# Reading a nanobody interface with S23 ribosomal protein, mutation by mutation

The target was S23 ribosomal protein, or possibly one domain of it, and the binder was a nanobody, the single variable domain of a heavy-chain antibody.

Target sequence: MKILRFEDIVSWQKSRYLTREIYMLFRSNRDFGFRDQIQRACVSIMNNIAEGFERKGNKEFKNFLFIAKGSCAEVRSMLYLAFDLNYISQSSLNNELIPMTEEISRLLSGLIKTL

Starting nanobody: QVQLVESGGGLVQPGGSLRLSCAASGFYFYFLDMNWVRQPPGKGLEWVSGIDFFAGETTYADSVEGRFTIIRDNDKKMVYLQMTSLKTEDTAVYYCAKDGNQFVKTDRLLQLEISEGQGTQVTVSS

The two are predicted to dock like this:
């Protein structure tokens, strides 16, 4: 598989979408510590995919993809807490956000296997 | 368990209009580009239109641009193809399709998982 640009990587595209959604969901939330942490975790998914791609060698790329997967898990973990704190609805958690994080994680694992 | 069920086809005269529907189930609809493809009589599959998951950006084959509109409804997990100014060469079985299980975007038609159903027949005839 020949990847020419990180923008063509599906997990990057979907993590970009998730990040936008998280920023919008928490824009008016006054729990600044929580907001900052979940937003940073989201951005970390995107940036580790991009940075790993730009480094030479499949071993380094895999390492960055594993880091991105960890950041994806961090977002998923924090989404359960966001629900417990009434920052998001049960529908948003179960029908949108958790499935998004799970799909991104599956895509990262699949890409890792190709390298 | 992936299911794509097309409907809305029929017999119309040239210049007429139809709206095709595709009901989707069994996959994460929100995260997938959706497409229409068609198979004219005696010919292979050709790509017609697509709509992305990120911003709802639409694309069209040259032969249908300006006449067809693809629409997605994420809440209902539906995709539509609004067809106007129909021509006899639009006669085909129409299928909806989702992106396949790939990790990098490349050529549209080669990466599609096309409906395994019967599609919906559109016949444009005088």
């Amino acid at each position: 598989m020949k990847i020419l640009r990180f923008e063509d990587i599906v997990s990057w595209q979907k993590s970009r979408y998730l990040t936008r959604e998280i920023y919008m969901l928490f824009r008016s939330n006054r729990d600044f510590g929580f907001r900052d942490q979940i937003q940073r975790a989201c951005v970390s998914i995107m940036n580790n995919i991009a940075e790993g791609f730009e480094r030479k060698g499949n071993k380094e790329f895999k390492n960055f993809l594993f880091i991105a997967k960890g950041s994806c898990a961090e977002v998923r973990s924090m989404l359960y807490l966001a629900f417990d704190l009434n920052y998001i609805s049960q529908s948003s958690l179960n029908n949108e956000l958790i499935p998004m994080t799970e799909e991104i994680s599956r895509l990262l694992s699949g890409l890792i296997k190709t390298l | 368990q992936v299911q794509l069920v097309e409907s809305g086809g029929g017999l119309v005269q040239p210049g007429g209009s139809l709206r095709l529907s595709c009901a989707a189930s069994g996959f994460y609809f929100y995260f997938l580009d959706m497409n229409w493809v068609r198979q004219p009589p005696g010919k292979g599959l050709e790509w017609v239109s697509g709509i992305d998951f990120f911003a709802g950006e639409t694309t069209y084959a040259d032969s249908v641009e300006g006449r067809f509109t693809i629409i997605r409804d994420n809440d209902k997990k539906m995709v539509y193809l609004q067809m106007t100014s129909l021509k006899t060469e639009d006669t085909a079985v129409y299928y909806c399709a989702k992106d396949g299980n790939q990790f990098v975007k490349t050529d549209r038609l080669l990466q599609l998982e096309i409906s395994e159903g019967q599609g919906t027949q559109v016949t444009v005839s005088s």

Residues are numbered sequentially along each chain, not by an antibody convention. The site on the target was mostly helical. One stretch ran from Asp8 to Glu21 and included Lys14, Arg16, Tyr17 and Arg20. Another ran from Asn95 to Thr114 and mixed acidic residues, Glu96 and Glu103, with nonpolar ones such as Met100, Leu107 and Leu111. Met1 and Ile3 lay in a loop at the start of the chain.

Every structure here was computed, so each binding effect is a prediction and not a measurement. All mutations were in the nanobody, and each mutant was built on and compared with the best design so far.

## 1. Phe53 to Ser and Phe54 to Trp

In the starting nanobody, Phe53 lay against the target's Gln13, Lys14 and Tyr17. Its neighbor Phe54 covered target Arg16, Tyr17 and Arg20, and its backbone hydrogen-bonded to Arg20. As far as predicted binding went, the pair of mutations was detrimental, and the starting design stayed.

The mutant could not be placed reliably on the target. Removing one ring or enlarging the other could each have spoiled the fit.

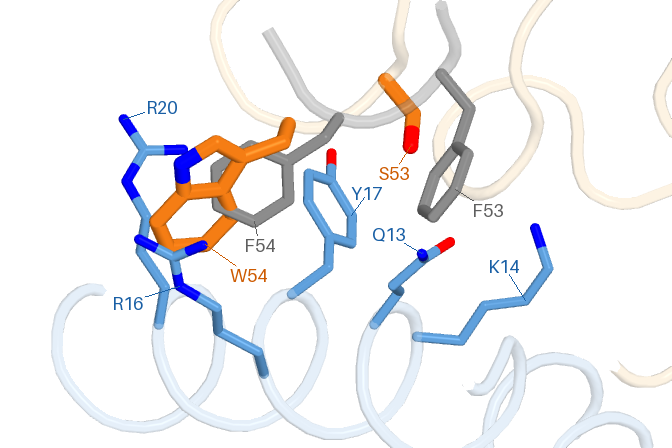
Phe53 to Ser and Phe54 to Trp, with old side chains in gray, new ones in orange, and target Gln13, Lys14, Arg16, Tyr17 and Arg20 in blue. Throughout, dashed lines are the polar contacts of just the one model drawn; the discussion ignores those that don't recur across predictions.

## 2. Tyr30 to Arg

The nanobody's Tyr30 rested against the target's Glu96. Our model estimated that Arg here boosted binding, and this mutant became the best design so far.

Arg30 only grazed Glu96. A positive side chain near a negative one may have helped, although so faint a contact did not establish the reason.

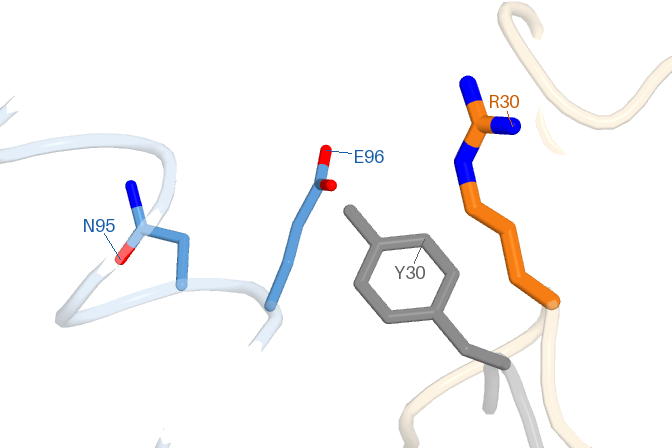
Tyr30 to Arg beside target Asn95 and Glu96.

## 3. Phe54 to Gly

This mutation removed the ring that covered the target's Arg16, Tyr17 and Arg20. By the prediction, it probably impaired binding severely, and it was dropped.

No dependable bound structure emerged. Glycine offers no side chain for packing and also loosens the backbone, and either effect could have mattered.

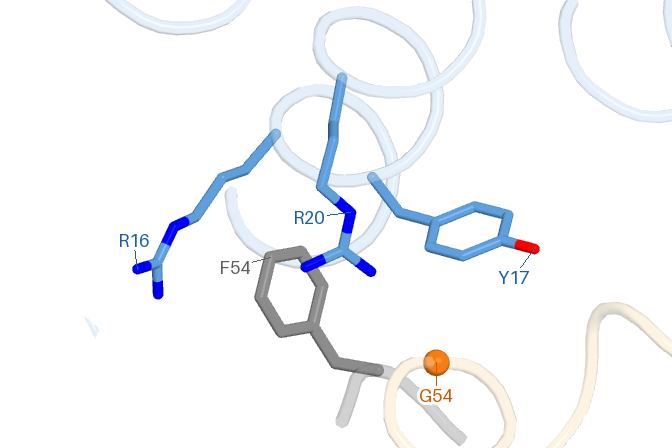
Phe54 to Gly beside target Arg16, Tyr17 and Arg20.

## 4. Phe31 to Leu

The nanobody's Phe31 spanned both helical stretches, touching target Lys14, Tyr17, Met100 and Glu103, while its backbone hydrogen-bonded to Lys14. With Leu, predicted binding was about unchanged relative to the best design so far, so Phe stayed.

Leu31 kept all of this except the Glu103 contact. Elsewhere, nanobody Arg30 gained a salt bridge with target Glu96, and nanobody Phe103 gained contact with target Met1. Position 31 apparently did not require an aromatic ring.

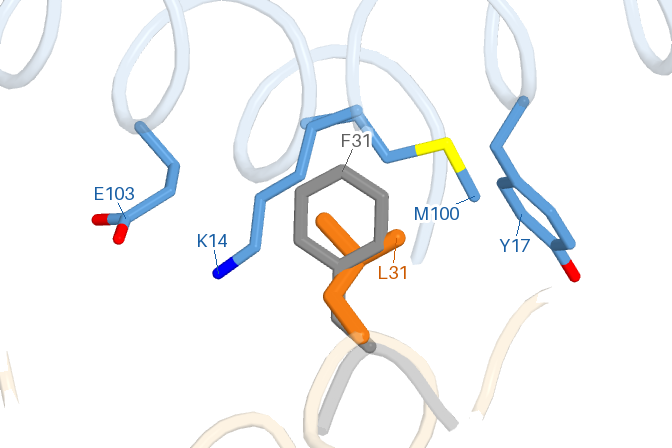
Phe31 to Leu among target Lys14, Tyr17, Met100 and Glu103.

## 5. Phe31 to Met

The same Phe31, lying among target Lys14, Tyr17, Met100 and Glu103, was changed to Met. For binding the target, the mutation was predicted to be beneficial, and it was carried forward.

Met31 touched the same residues and kept the backbone hydrogen bond, so the contacts alone did not explain the gain. A flexible, unbranched chain may have settled between the helices more comfortably than either Phe or Leu.

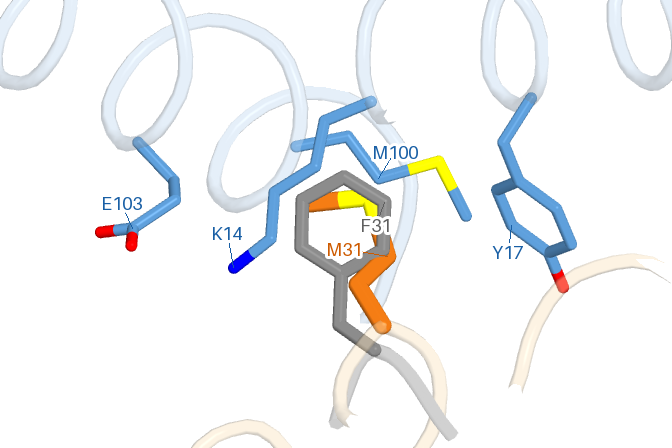
Phe31 to Met among target Lys14, Tyr17, Met100 and Glu103.

## 6. Lys105 to Pro

The nanobody's Lys105 made a backbone-to-backbone hydrogen bond with the target's Asp8. Our model estimated that Pro greatly diminished binding, and Lys was retained.

The mutant's position on the target was uncertain. Proline lacks an amide hydrogen and restricts backbone shape, so it plausibly disrupted the pairing with Asp8. A mutation can matter even where the contact is made by the main chain.

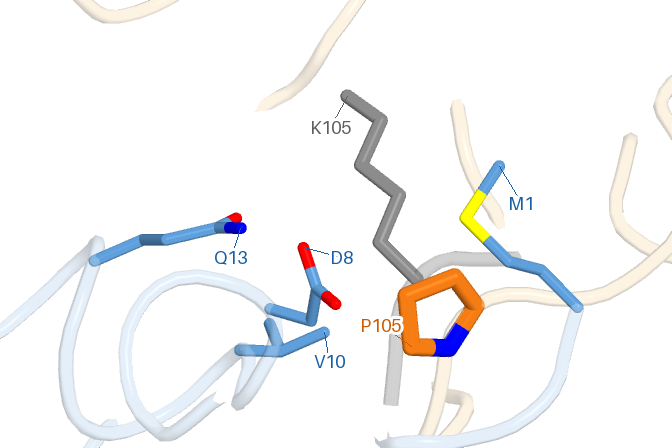
Lys105 to Pro near target Met1, Asp8, Val10 and Gln13.

## 7. Leu32 to Asp and Phe53 to Val

The nanobody's Leu32 just brushed target Lys14, whereas Phe53 lay against target Gln13, Lys14 and Tyr17. Together, the mutations were predicted to impair binding badly, and neither was kept.

There was no trustworthy complex to inspect. Losing the Phe53 ring, as in mutant 1, was one possible cause, but the new charge at position 32 could also have been responsible.

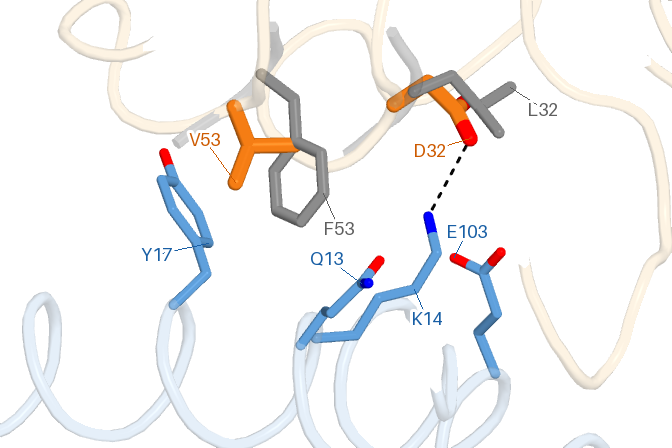
Leu32 to Asp and Phe53 to Val near target Gln13, Lys14, Tyr17 and Glu103.

## 8. Phe54 to Ile

Here a branched aliphatic side chain replaced the ring on target Arg16, Tyr17 and Arg20. Computed binding was much weaker than for the best design so far, which kept Phe.

Ile54 preserved the backbone hydrogen bond to Arg20, but packed against target Gln13 in place of the ring's partners. Hydrophobicity alone seemed insufficient. A flat ring can lie along arginine and tyrosine side chains in a way that Ile cannot.

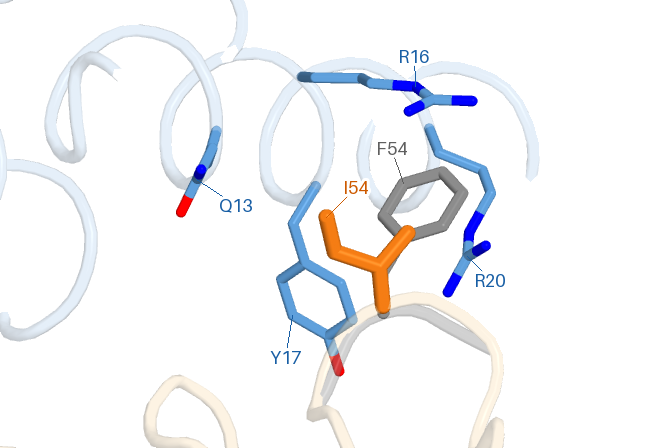
Phe54 to Ile beside target Gln13, Arg16, Tyr17 and Arg20.

## 9. Val104 to Lys

The nanobody's Val104 nestled against target Met1, Ile3 and Asp8. In terms of modeled binding, Lys was highly detrimental and was discarded.

The model found no convincing bound arrangement. Although Asp8 offered an opposite charge, a long, charged side chain probably suited the nonpolar Met1 and Ile3 poorly.

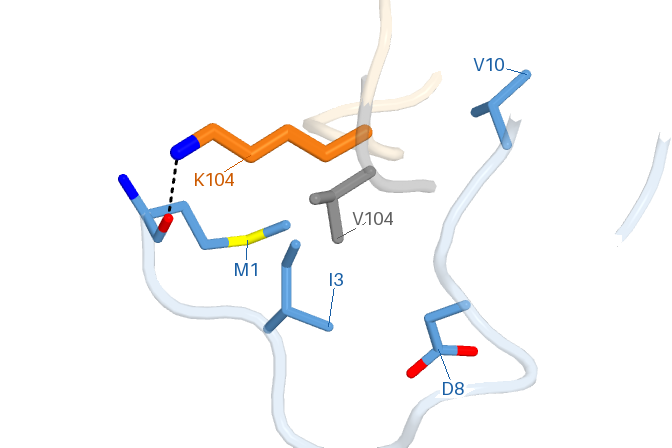
Val104 to Lys near target Met1, Ile3, Asp8 and Val10.

## 10. Thr58 to Lys

The nanobody's Thr58 had no consistent contact with the target. Our model estimated that Lys left binding essentially unchanged, and Thr stayed.

Lys58 found no lasting partner either, which suggested that this position lay outside the interface.

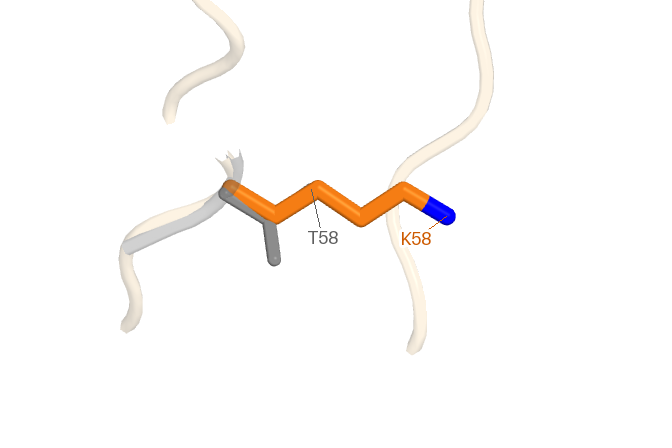
Thr58 to Lys, with no target residue near enough to be drawn.

## 11. Tyr28 to Val

The nanobody's Tyr28 leaned on target Pro99 and Met100. According to the model, Val probably improved binding, and this mutant became the best design so far.

Val28 kept the contact with Pro99, while nanobody Arg30 now reached Met100. The smaller residue may have let the loop sit better, a reminder to look at a mutation's neighbors too.

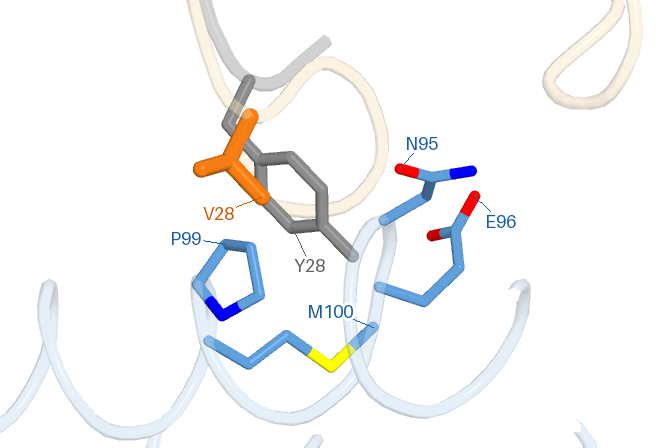
Tyr28 to Val near target Asn95, Glu96, Pro99 and Met100.

## 12. Arg30 to Tyr

By now, the nanobody's Arg30 formed a salt bridge with target Glu96 and lay against Met100. With the original Tyr restored, predicted binding was weakened relative to the best design so far, so Arg remained.

Tyr30 touched target Glu96 and Met100 and hydrogen-bonded to the backbone of Asn95 and Glu96. These interactions apparently did not make up for the lost charge pairing, in agreement with mutant 2.

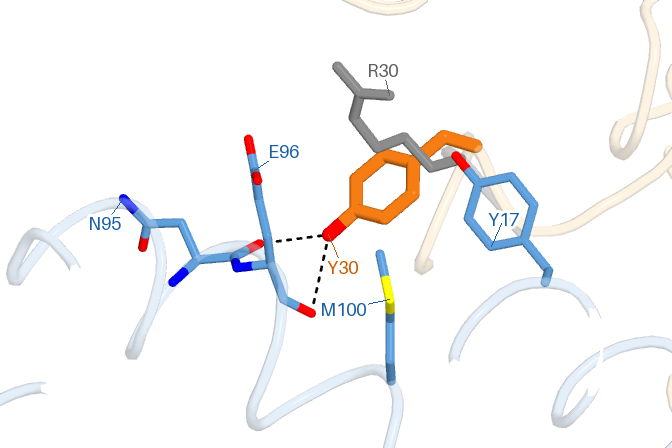
Arg30 to Tyr among target Tyr17, Asn95, Glu96 and Met100.

## 13. Met31 to Tyr and Phe54 to Ile

The nanobody's Met31 now touched target Lys14, Tyr17, Met100 and Ile104, while Phe54 still covered target Arg16, Tyr17 and Arg20. As far as computed binding went, the pair was strongly detrimental and was set aside.

No reliable placement was obtained. Ile54 alone had been very costly in mutant 8, so this result said little about Tyr31.

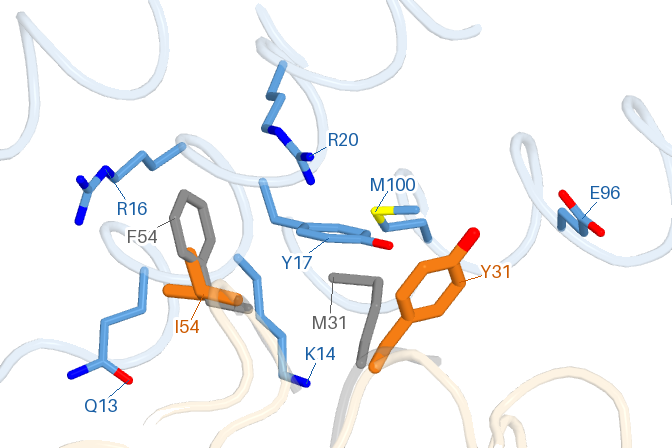
Met31 to Tyr and Phe54 to Ile near target Lys14, Arg16, Tyr17, Arg20 and Met100.

## 14. Phe54 to Tyr and Phe103 to Gln

The nanobody's Phe54 lay on target Arg16, Tyr17 and Arg20. Its Phe103 contacted target Met1, Leu107, Gly110, Leu111 and Thr114 and shared a main-chain hydrogen bond with Val10. Our model estimated that the two mutations together hardly changed binding, and they were not adopted.

Tyr54 kept the old contacts and added a hydrogen bond to Arg16. Gln103 lost Leu107 and Thr114, but kept the Val10 bond and gained one to the backbone of Leu111. Both mutations may have been tolerated, or a gain at one may have masked a loss at the other.

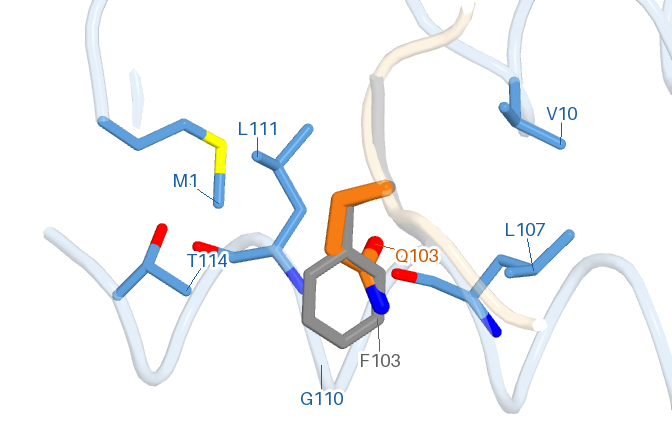
Phe103 to Gln among target Met1, Val10, Leu107, Gly110, Leu111 and Thr114.

## 15. Met31 to Gln and Phe103 to Val

The nanobody's Met31 sat among target Lys14, Tyr17, Met100 and Ile104, and Phe103 covered the target patch around Leu111. This combination probably impaired binding greatly, the model indicated, and it went no further.

Gln31 kept its backbone bond to Lys14 but packed only against Met100, while Val103 no longer reached target Thr114. Added polarity at one position and reduced size at the other seemed to thin the packing, though their effects could not be separated.

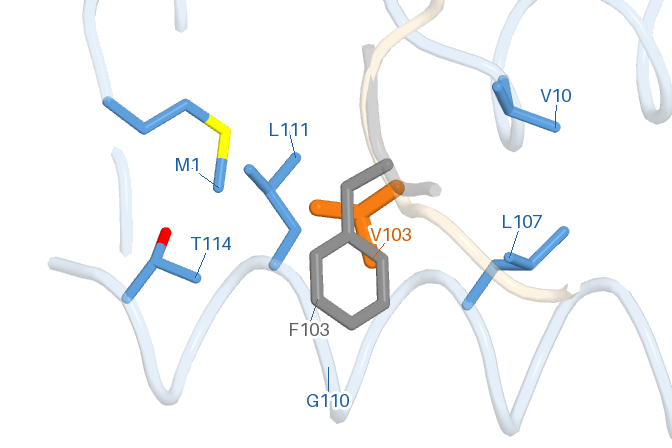
Phe103 to Val among target Met1, Val10, Leu107, Gly110, Leu111 and Thr114.

## 16. Met31 to Ile and Phe103 to Tyr

This mutant again changed Met31, between target Tyr17 and Met100, and Phe103, on the patch around target Leu111. Predicted binding was about level with the best design so far, which was left as it was.

Ile31 kept the backbone bond and touched target Lys14, Tyr17, Met100 and Glu103. Tyr103 retained its predecessor's contacts apart from target Met1. Keeping one residue nonpolar and the other aromatic plausibly preserved most of the fit.

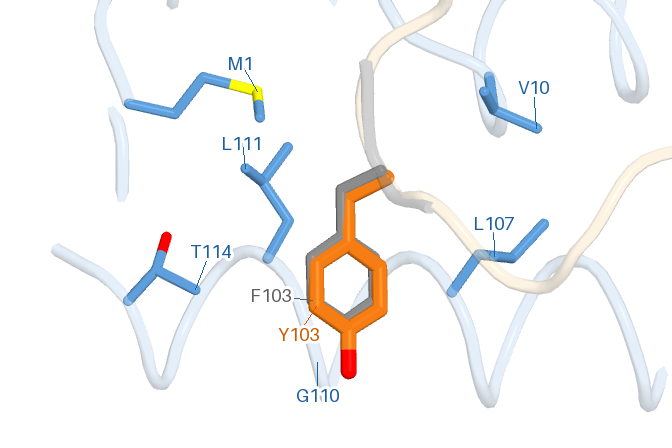
Phe103 to Tyr among target Met1, Val10, Leu107, Gly110, Leu111 and Thr114.

## 17. Leu32 to Ser and Ala55 to Asn

The nanobody's Leu32 made only glancing contact with target Lys14, and Ala55 had no regular partner on the target. For predicted binding, the pair was beneficial, and both mutations were carried forward.

Ser32 made no persistent target contact, while Asn55 hydrogen-bonded to target Arg20. An amide oxygen is a good acceptor for arginine, which made this bond an attractive explanation, but Ser32 could also have helped through loop shape.

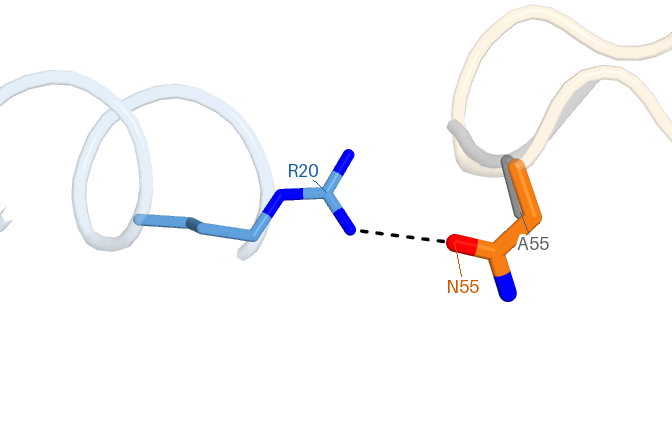
Ala55 to Asn beside target Arg20.

## 18. Phe54 to Trp

A larger ring replaced the one lying on target Arg16, Tyr17 and Arg20. Our model estimated that this diminished binding, so Phe stayed.

Trp54 kept the same partners and the backbone hydrogen bond, but elsewhere nanobody Val28 lost a contact with target Glu103. The extra bulk may have shifted how the nanobody sat.

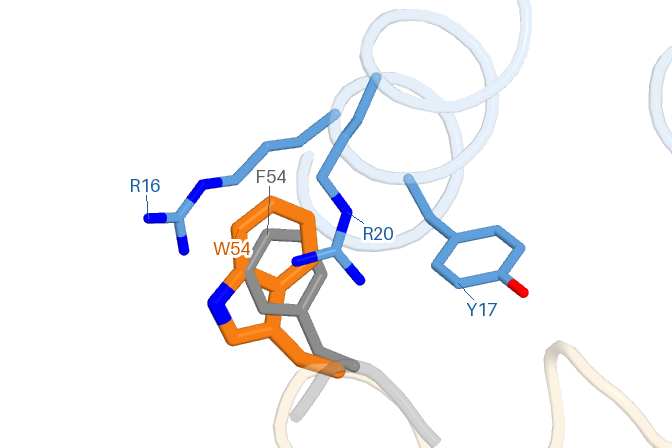
Phe54 to Trp beside target Arg16, Tyr17 and Arg20.

## The resulting design and what the target favored

The best design overall was mutant 17, which carried Tyr28 to Val, Tyr30 to Arg, Phe31 to Met, Leu32 to Ser and Ala55 to Asn. It was predicted to bind far better than the start, and its interface was modeled with confidence.

Final nanobody: QVQLVESGGGLVQPGGSLRLSCAASGFVFRMSDMNWVRQPPGKGLEWVSGIDFFNGETTYADSVEGRFTIIRDNDKKMVYLQMTSLKTEDTAVYYCAKDGNQFVKTDRLLQLEISEGQGTQVTVSS

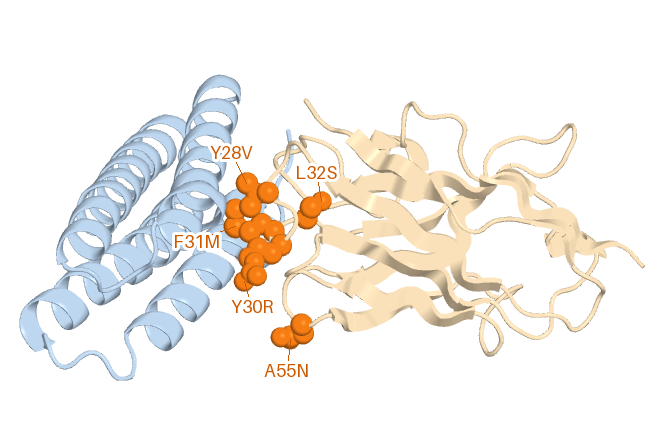
The whole final complex, with the target in pale blue, the nanobody in pale orange, and side chains that differ from the start as orange spheres.

Where the target's helical stretches met, the predictions favored a compact Val at nanobody position 28 and a positive Arg at 30, which in the final complex formed salt bridges with target Glu21 and Glu96. At 31 they favored a nonpolar side chain, with Met ahead of Phe and Leu.

Around target Tyr17, they favored Phe at both 53 and 54, although 53 was never changed alone. Position 54 appeared to need a ring of moderate size, and Tyr was tolerated in a double mutant. Ser32 and Asn55 were favored as a pair.

Near the start of the target chain, they favored a small nonpolar residue at nanobody position 104, flanked by backbone hydrogen bonds from 103 and 105 to target Val10 and Asp8. Phe suited 103, with Tyr and Gln tolerated in double mutants. The predictions argued against Gly, Ile or Trp at 54, Lys at 104, Pro at 105, and Gln31 combined with Val103.